Substitutions in a minibinder against a spirochete PTS EIIA domain

The target was a PTS EIIA type-2 domain-containing protein from an unclassified member of the Spirochaetota.

Target sequence: MNIQLKDYLSINRVLFTSSSTKEEVMDELIKVSREDGKVENTGVFKEALLKRESIMSTGIGYGVAIPHVKLAMVKEFFITIFIHKRGVSWESLDNKPVHIILLIAGPENQQEKYLRILAKLVYVIKNPENRKKLLQYNTKYEVYSAFNVE

Starting binder, 66 residues: SLEEAFERLFRADEEGAEEAFEELVEEIVEGGDPELLEILRRLFVDFPESVSRKLKEAEERARRRQ

Folding the sequences together gives this model.
Amino acid sequence: MNIQLKDYLSINRVLFTSSSTKEEVMDELIKVSREDGKVENTGVFKEALLKRESIMSTGIGYGVAIPHVKLAMVKEFFITIFIHKRGVSWESLDNKPVHIILLIAGPENQQEKYLRILAKLVYVIKNPENRKKLLQYNTKYEVYSAFNVE
Amino acid sequence: SLEEAFERLFRADEEGAEEAFEELVEEIVEGGDPELLEILRRLFVDFPESVSRKLKEAEERARRRQ
């Protein structure tokens, strides 16, 4: 099975946010994902996200965070993309604010597929040209289209 | 190359994914990028020990090569 990133994306799960705190951004990520039909139990989903963050921040540096969860209630892998132009604290590896937030969620017991998708996102977002372009965009369509190139 | 290694992992099927991951890790070590290994180790901290230990050991090897 070949994986395409576009299969996990939707323009309905791309948002520009200005929320002031990590927790508020997480609440927005969950809300957007629920409104697009990807999350049914927001309380369980939030608890799982916070539990993952408590182990070690998903802020990887370069202004990027990749919050992620594995939950049985999630039937298929999906990605939700937020852009935070001003930046929000995420307790990142480099202690700098986060501007690009890539939520990944998927089913339990598909670790190999989870690993492949997560690794691909790291490779794409570690490229400084990609980050620069994403932060210059002002529309959901531009951001969505940037990830659809395969 | 590093790009090719990431693409092989991304395109792998379930049977080939472990080998592709091992090849990617070794490519990063050869390229001398322990920072990338640290990023992967931190992101994969809640993955099975076989994954997280492999990344930790590779990070150590890459730092020694510098």

The site centered on the target helix running from Q111 to K126. Beside it lay target R52 and I55 from another helix, H68 and K70 from a strand, loop residues including M56, I60, Y62 and L93, and the N-terminus. All structures and binding outcomes here were predicted from models of the interface, and none was measured. Every substitution was made in the binder, and each mutant was compared with the parent, the best design up to that point.

1. Given F21→K + L36→I, the mutant was expected to fall far short of the parent in binding. In the parent, binder F21 rested against target L115, and binder L36 against target K126. The mutant could not be placed reliably on the target. A charged lysine is a poor partner for leucine, and β-branched isoleucine suits a helix less well than leucine, so either change could have contributed.

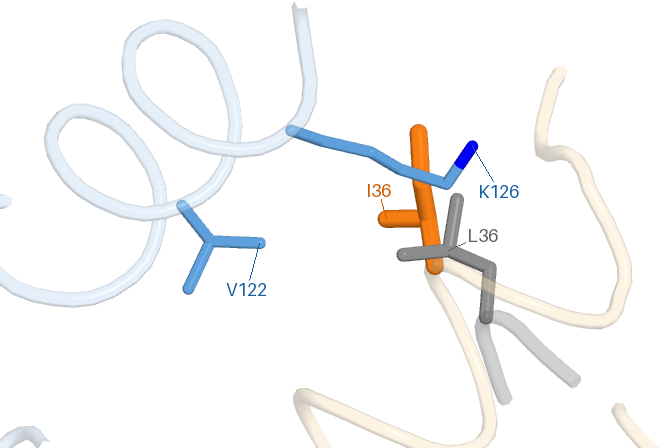
L36→I with target V122 and K126, showing the old side chain in gray, the new one in orange and target residues in blue. Only one of the repeated predictions is pictured each time, with dashes for its possible hydrogen bonds; the text follows the consensus of the predictions, so the two can differ.

2. With L43→N + D46→E + P48→Y, predicted binding dropped sharply. Binder L43 had nestled among target I60, I66 and L118, binder D46 had formed a salt bridge with target R52, and binder P48 had only grazed target Q111. No dependable bound model emerged. Glutamate preserved the charge, so a polar asparagine in the hydrophobic pocket seemed the likelier cause, although it was not tested alone.

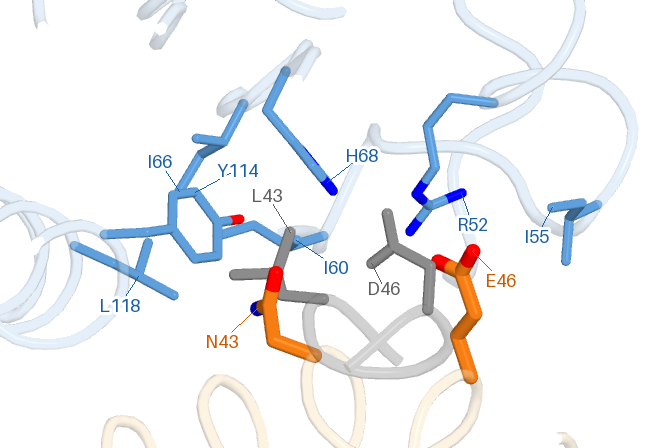
L43→N and D46→E with target R52, I60, I66, H68 and L118.

3. For F10→Q + V51→M, predicted binding was essentially unchanged, and the parent was retained. Binder F10 had contacted target I3, Q4, L5, I117 and K120. Glutamine gave up much of that packing but kept the K120 contact and added hydrogen bonds to the backbone of target I3 and R116, which may have compensated. Binder M51 only brushed target L115, against which valine had packed.

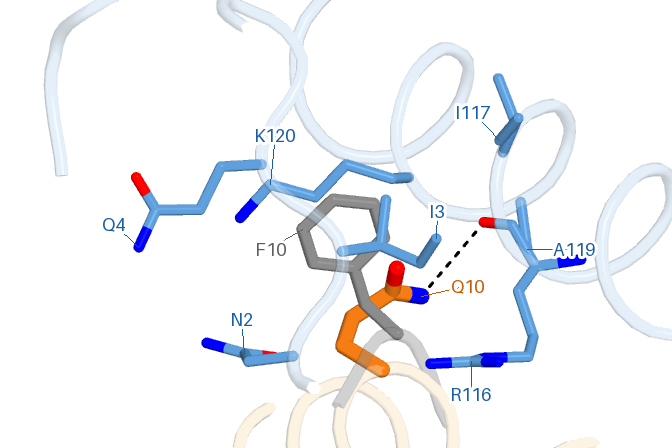
F10→Q with target I3, Q4, R116, I117 and K120.

4. There was reason to expect that F10→D + D13→W + E35→F would make binding much weaker. The model gave no trustworthy placement. Aspartate is short and charged, and probably could replace neither the packing of binder F10 nor the reach of glutamine. The mutant also lacked the carboxylate of binder E35, which had hydrogen-bonded to target Y62, and carried a bulky tryptophan where binder D13 had made no lasting contact.

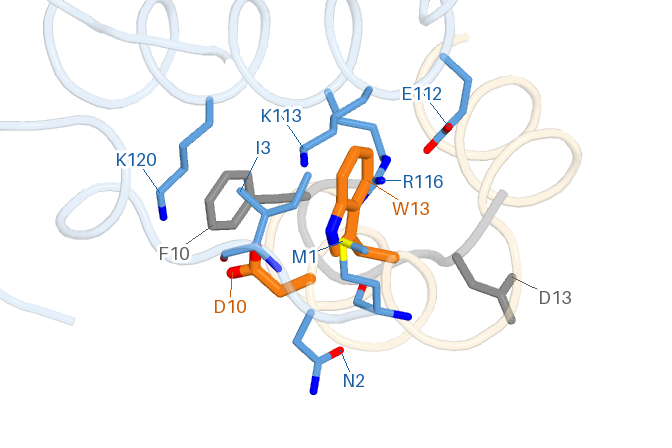
F10→D and D13→W, overlaid on the parent's pose, with target I3, E112, R116 and K120.

5. Given F10→I + E14→R + L36→D, the mutant was expected to bind less well than the parent. Binder R14 removed a like-charge pairing with target E112, and binder D36 formed a salt bridge with target K126. However, binder I10 kept only the K120 portion of phenylalanine's packing on the target. Binder L40 also lost target V122, and binder E7 lost its salt bridge to target K120. The better-matched charges apparently did not offset these losses.

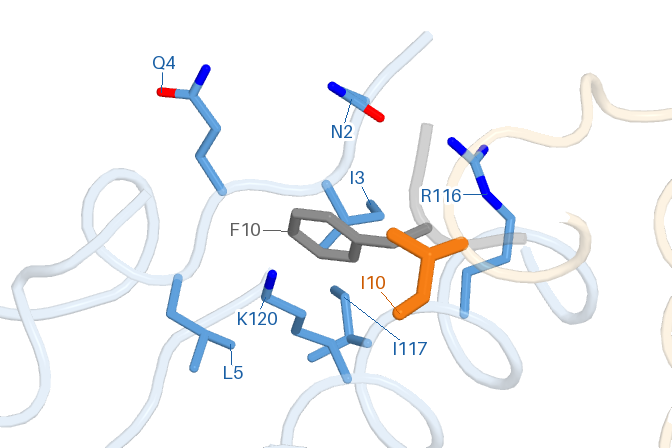
F10→I with target I3, L5, R116, I117 and K120.

6. With E7→Q + F10→L + D46→L, predicted binding went down. Neutralizing binder E7 and D46 removed their salt bridges to target K120 and R52, although L46 still lay against target R52 and also reached I55. Binder L10 touched target K120 and made a backbone hydrogen bond with target I3, but covered less surface than phenylalanine. Lost charge pairing and reduced packing were both plausible causes.

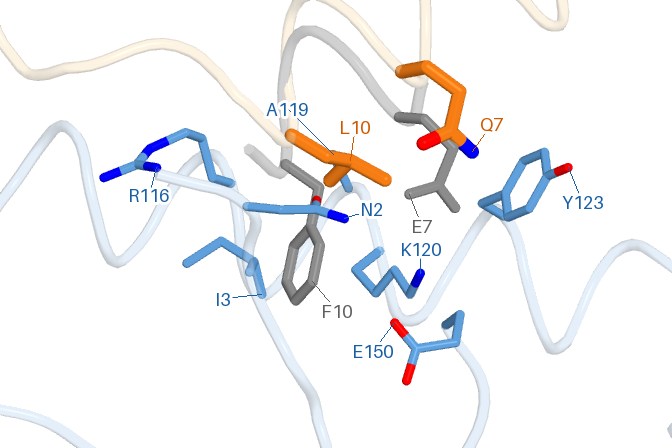
F10→L and E7→Q with target N2, I3, K120 and Y123.

7. For L9→Q + D46→F, predicted binding was greatly weakened. Binder L9 had lain across target L115 and R116, while binder D46 had paired with target R52. The mutant's position on the target was uncertain. It had a polar group at a hydrophobic contact and a hydrophobic ring at a charged one, and either mismatch might have been responsible.

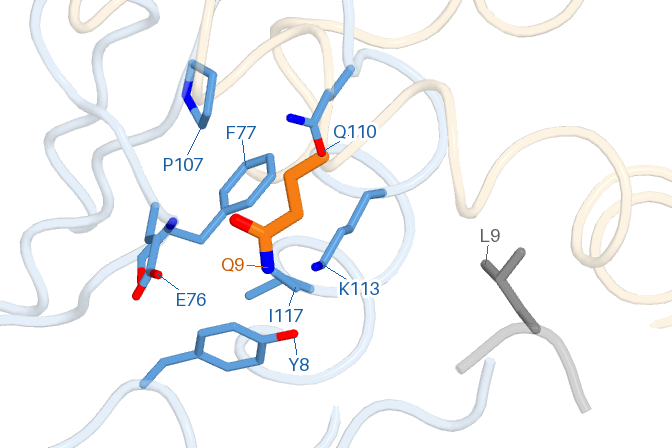
L9→Q, overlaid on the parent's pose, with target residues including Q110, K113 and I117.

8. There was reason to expect that L36→M + F44→Y would make binding stronger, and this mutant became the parent. Binder M36 touched target K126 much as leucine had. Binder Y44 kept the ring against target L115 and L118 and added hydrogen bonding to the backbone of L115 and A119. Binder F10 now contacted target A119 and Y123, while the salt bridge from binder E7 to target K120 disappeared. The tyrosine hydroxyl offered the simplest explanation, since it added a polar anchor while preserving most of the packing.

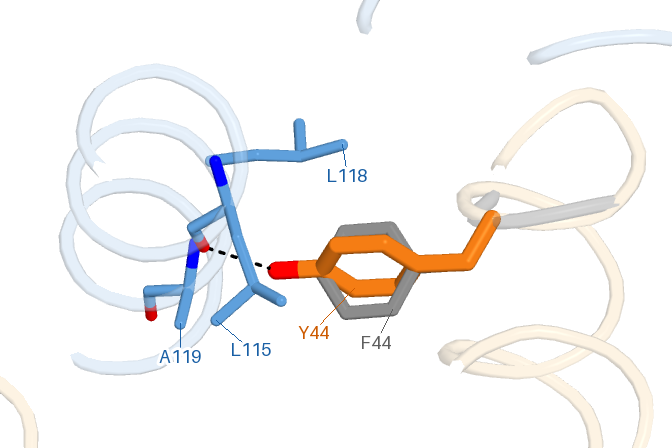
F44→Y with target L115, L118 and A119.

9. Given F10→L + R11→E + Y44→F, the mutant was expected to trail the parent in binding by a wide margin. Binder F44 still met target L115 and L118 but had no hydroxyl to bond with the target backbone. Binder L10 kept its backbone hydrogen bonds yet lost target A119 and Y123. Binder E11 only skimmed target N2, which arginine had contacted. The loss plausibly came from weakening both aromatic contacts with the same target helix.

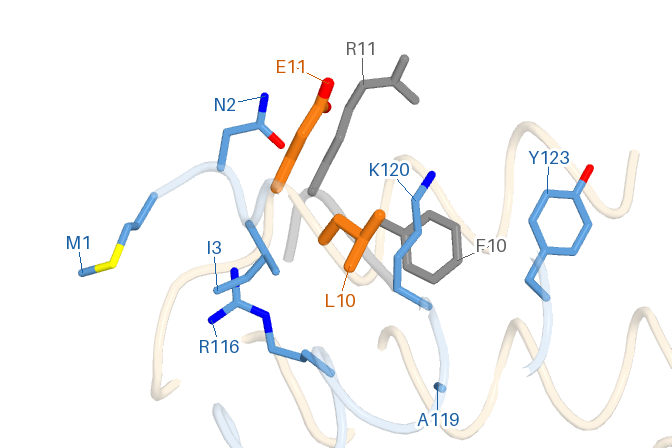
F10→L and R11→E with target N2, I3, A119, K120 and Y123.

10. With R11→E + E18→R + E38→K, predicted binding stayed about level, and the parent was kept. Binder residue 11 remained against target N2, residue 18 stayed clear of the target, and residue 38 loosened its contact with target L93. None had formed a salt bridge with the target, which may explain why these charge reversals were tolerated together.

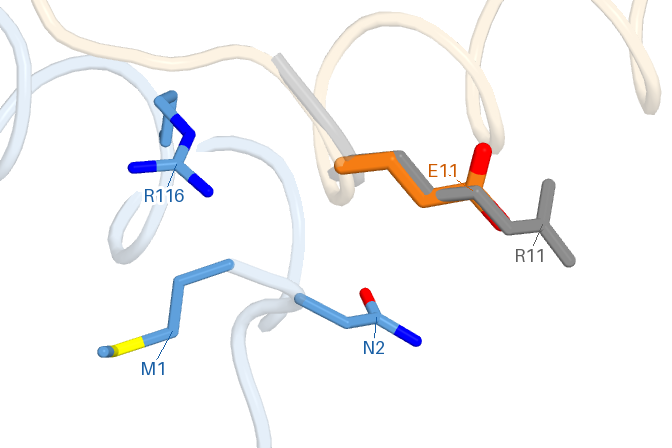
R11→E with target M1, N2 and R116.

11. For L9→D + E14→Q + I39→V, predicted binding was far below the parent's. Binder D9 lost leucine's contacts with target L115 and R116, and binder Q14 left target E112. The smaller V39 kept target I60 but not K126. The binder shifted, bringing its F21 and L24 onto target A119 and breaking the backbone hydrogen bonds of its F10. As in mutant 7, a polar residue at position 9 may have dislodged the first helix.

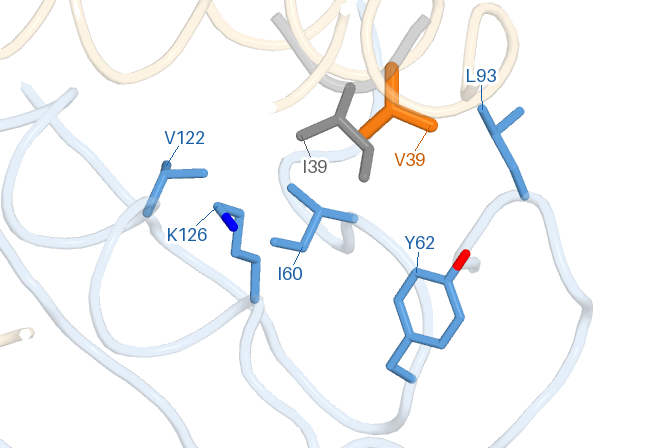
I39→V with target I60, Y62, V122 and K126.

12. There was reason to expect that E3→D + R11→E + M36→L would strengthen binding, and all three were carried into the new parent. Binder D3 hydrogen-bonded to and packed against target Y123, which glutamate had scarcely reached. Binder E11 stayed on target N2. The restored L36 left target K126 and only grazed V122, while binder F6 took up contact with K126. The shorter acid may have been better placed for the tyrosine hydroxyl, but its contribution was not isolated.

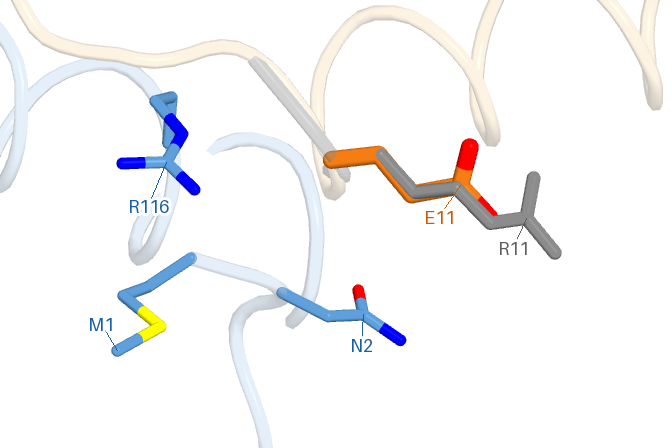
R11→E beside target M1, N2 and R116.

13. Given V45→A + D46→R + F47→Y, the mutant was expected to bind far less well than the parent. No reliable complex was obtained. Alanine trimmed the binder side chain that had covered target I55 and M56, and arginine put a positive charge opposite target R52. Tyrosine added a hydroxyl where binder F47 had fitted against target Y114, L115 and L118. Charge repulsion was a likely contributor, though all three changes could have disturbed this loop.

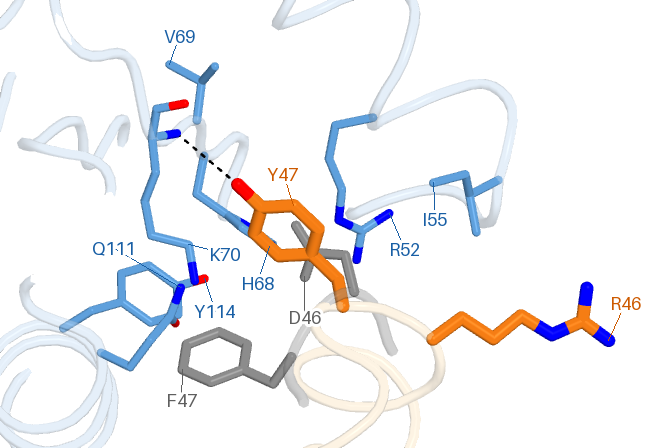
F47→Y and D46→R with target R52, I55, K70 and Y114.

14. With F10→L + E11→R + Y44→F, predicted binding fell steeply. Binder L10 again lost target A119 and Y123, and binder F44 lacked tyrosine's hydrogen bonds to the target backbone. Binder R11 stayed against target N2. Mutant 9 had fared similarly with the opposite change at position 11, which pointed to the shared F10→L + Y44→F pair without separating its members.

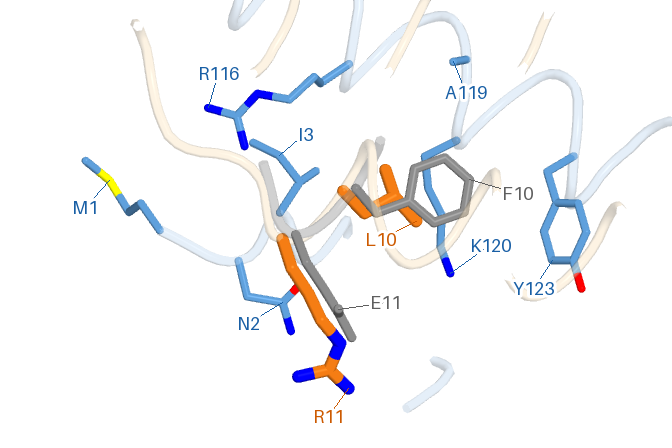
F10→L and E11→R with target N2, I3, A119, K120 and Y123.

15. For E38→V + L43→S, predicted binding was much reduced. Binder residue 38 moved from target L93 to Y62. Binder S43 retained only target L118, losing leucine's packing with I60, I66 and H68 and its backbone hydrogen bonds to R52 and H68. Binder I39 and L40 also lost target I60 and V122, respectively. Together with mutant 2, this suggested that the pocket needed a sizeable nonpolar side chain.

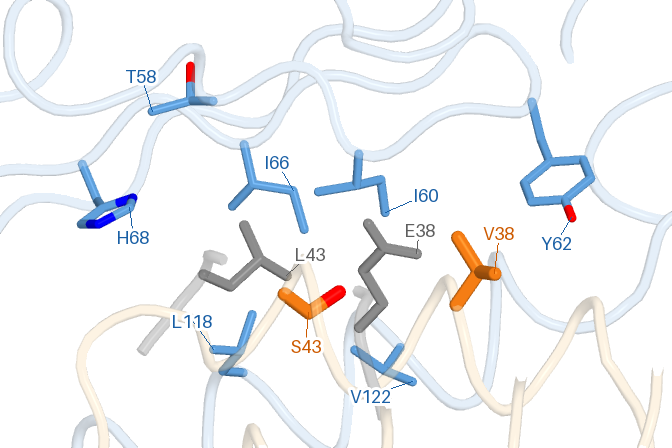
L43→S and E38→V with target I60, Y62, I66, H68 and L118.

16. There was reason to expect that R42→E + Y44→P + F47→A would make binding far weaker. The bound arrangement could not be modeled with confidence. Binder R42 had lain along target M56 and L93, while the rings of binder Y44 and F47 had covered target L115 and L118. Both rings were removed, and proline may also have distorted the end of the binder's third helix.

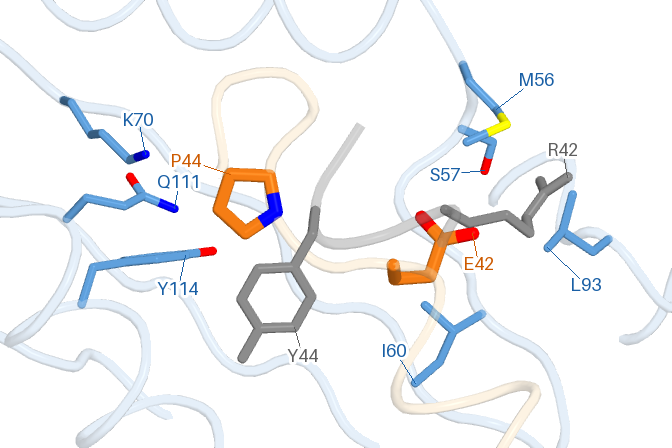
R42→E and Y44→P with target M56, I60, L93 and Y114.

17. Given E14→N + L36→M + F47→N, the mutant was expected to fall well short of the parent in binding. Binder N14 still touched target E112, and binder M36 contacted target V122 and K126. Binder N47, however, abandoned target Y114, L115 and L118 for Q111. Because M36 had been tolerated in an earlier parent, loss of the ring at position 47 was the most plausible cause.

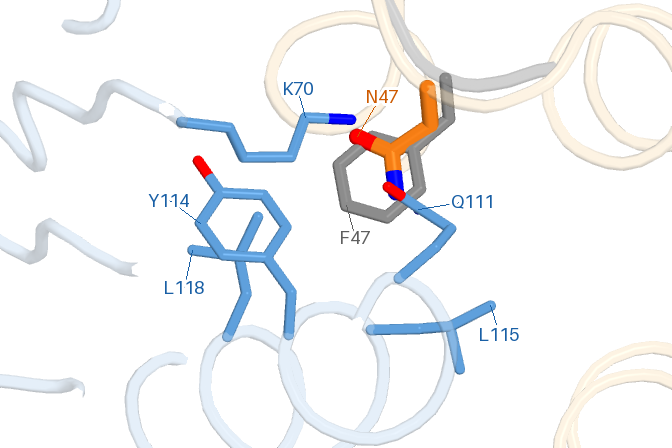
F47→N with target Q111, Y114, L115 and L118.

Mutant 12 was the best design overall, differing from the start by E3→D + R11→E + F44→Y. Its interface was modeled with confidence, and its predicted binding was far better than that of the starting design.

Final binder: SLDEAFERLFEADEEGAEEAFEELVEEIVEGGDPELLEILRRLYVDFPESVSRKLKEAEERARRRQ

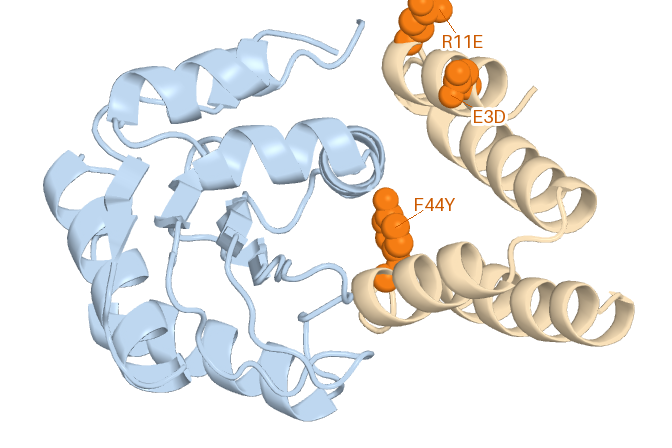
The final complex, with the target in pale blue, the binder in pale orange and side chains that differ from the start as orange spheres.

The predictions favored a binder that covered the hydrophobic surface around target L115 and L118, with leucine at binder position 9, phenylalanine at 47, and tyrosine at 44 to hydrogen-bond with the target backbone. They favored leucine at 43 in the pocket formed by target I60, I66, H68 and L118. Phenylalanine was preferred at 10 against target A119, K120 and Y123, although a glutamine-bearing mutant had matched the starting design. At the edges, the models favored aspartate at 46 opposite target R52 and, more tentatively, aspartate at 3 beside target Y123. Binder positions 11, 18 and 38 appeared tolerant of either charge.

The predictions disfavored polar replacements at 9, 43 and 47, loss of the acid at 46, and replacement of F10 with leucine, isoleucine or aspartate. Because substitutions were always made in combination, these preferences were inferences, strongest where several mutants agreed.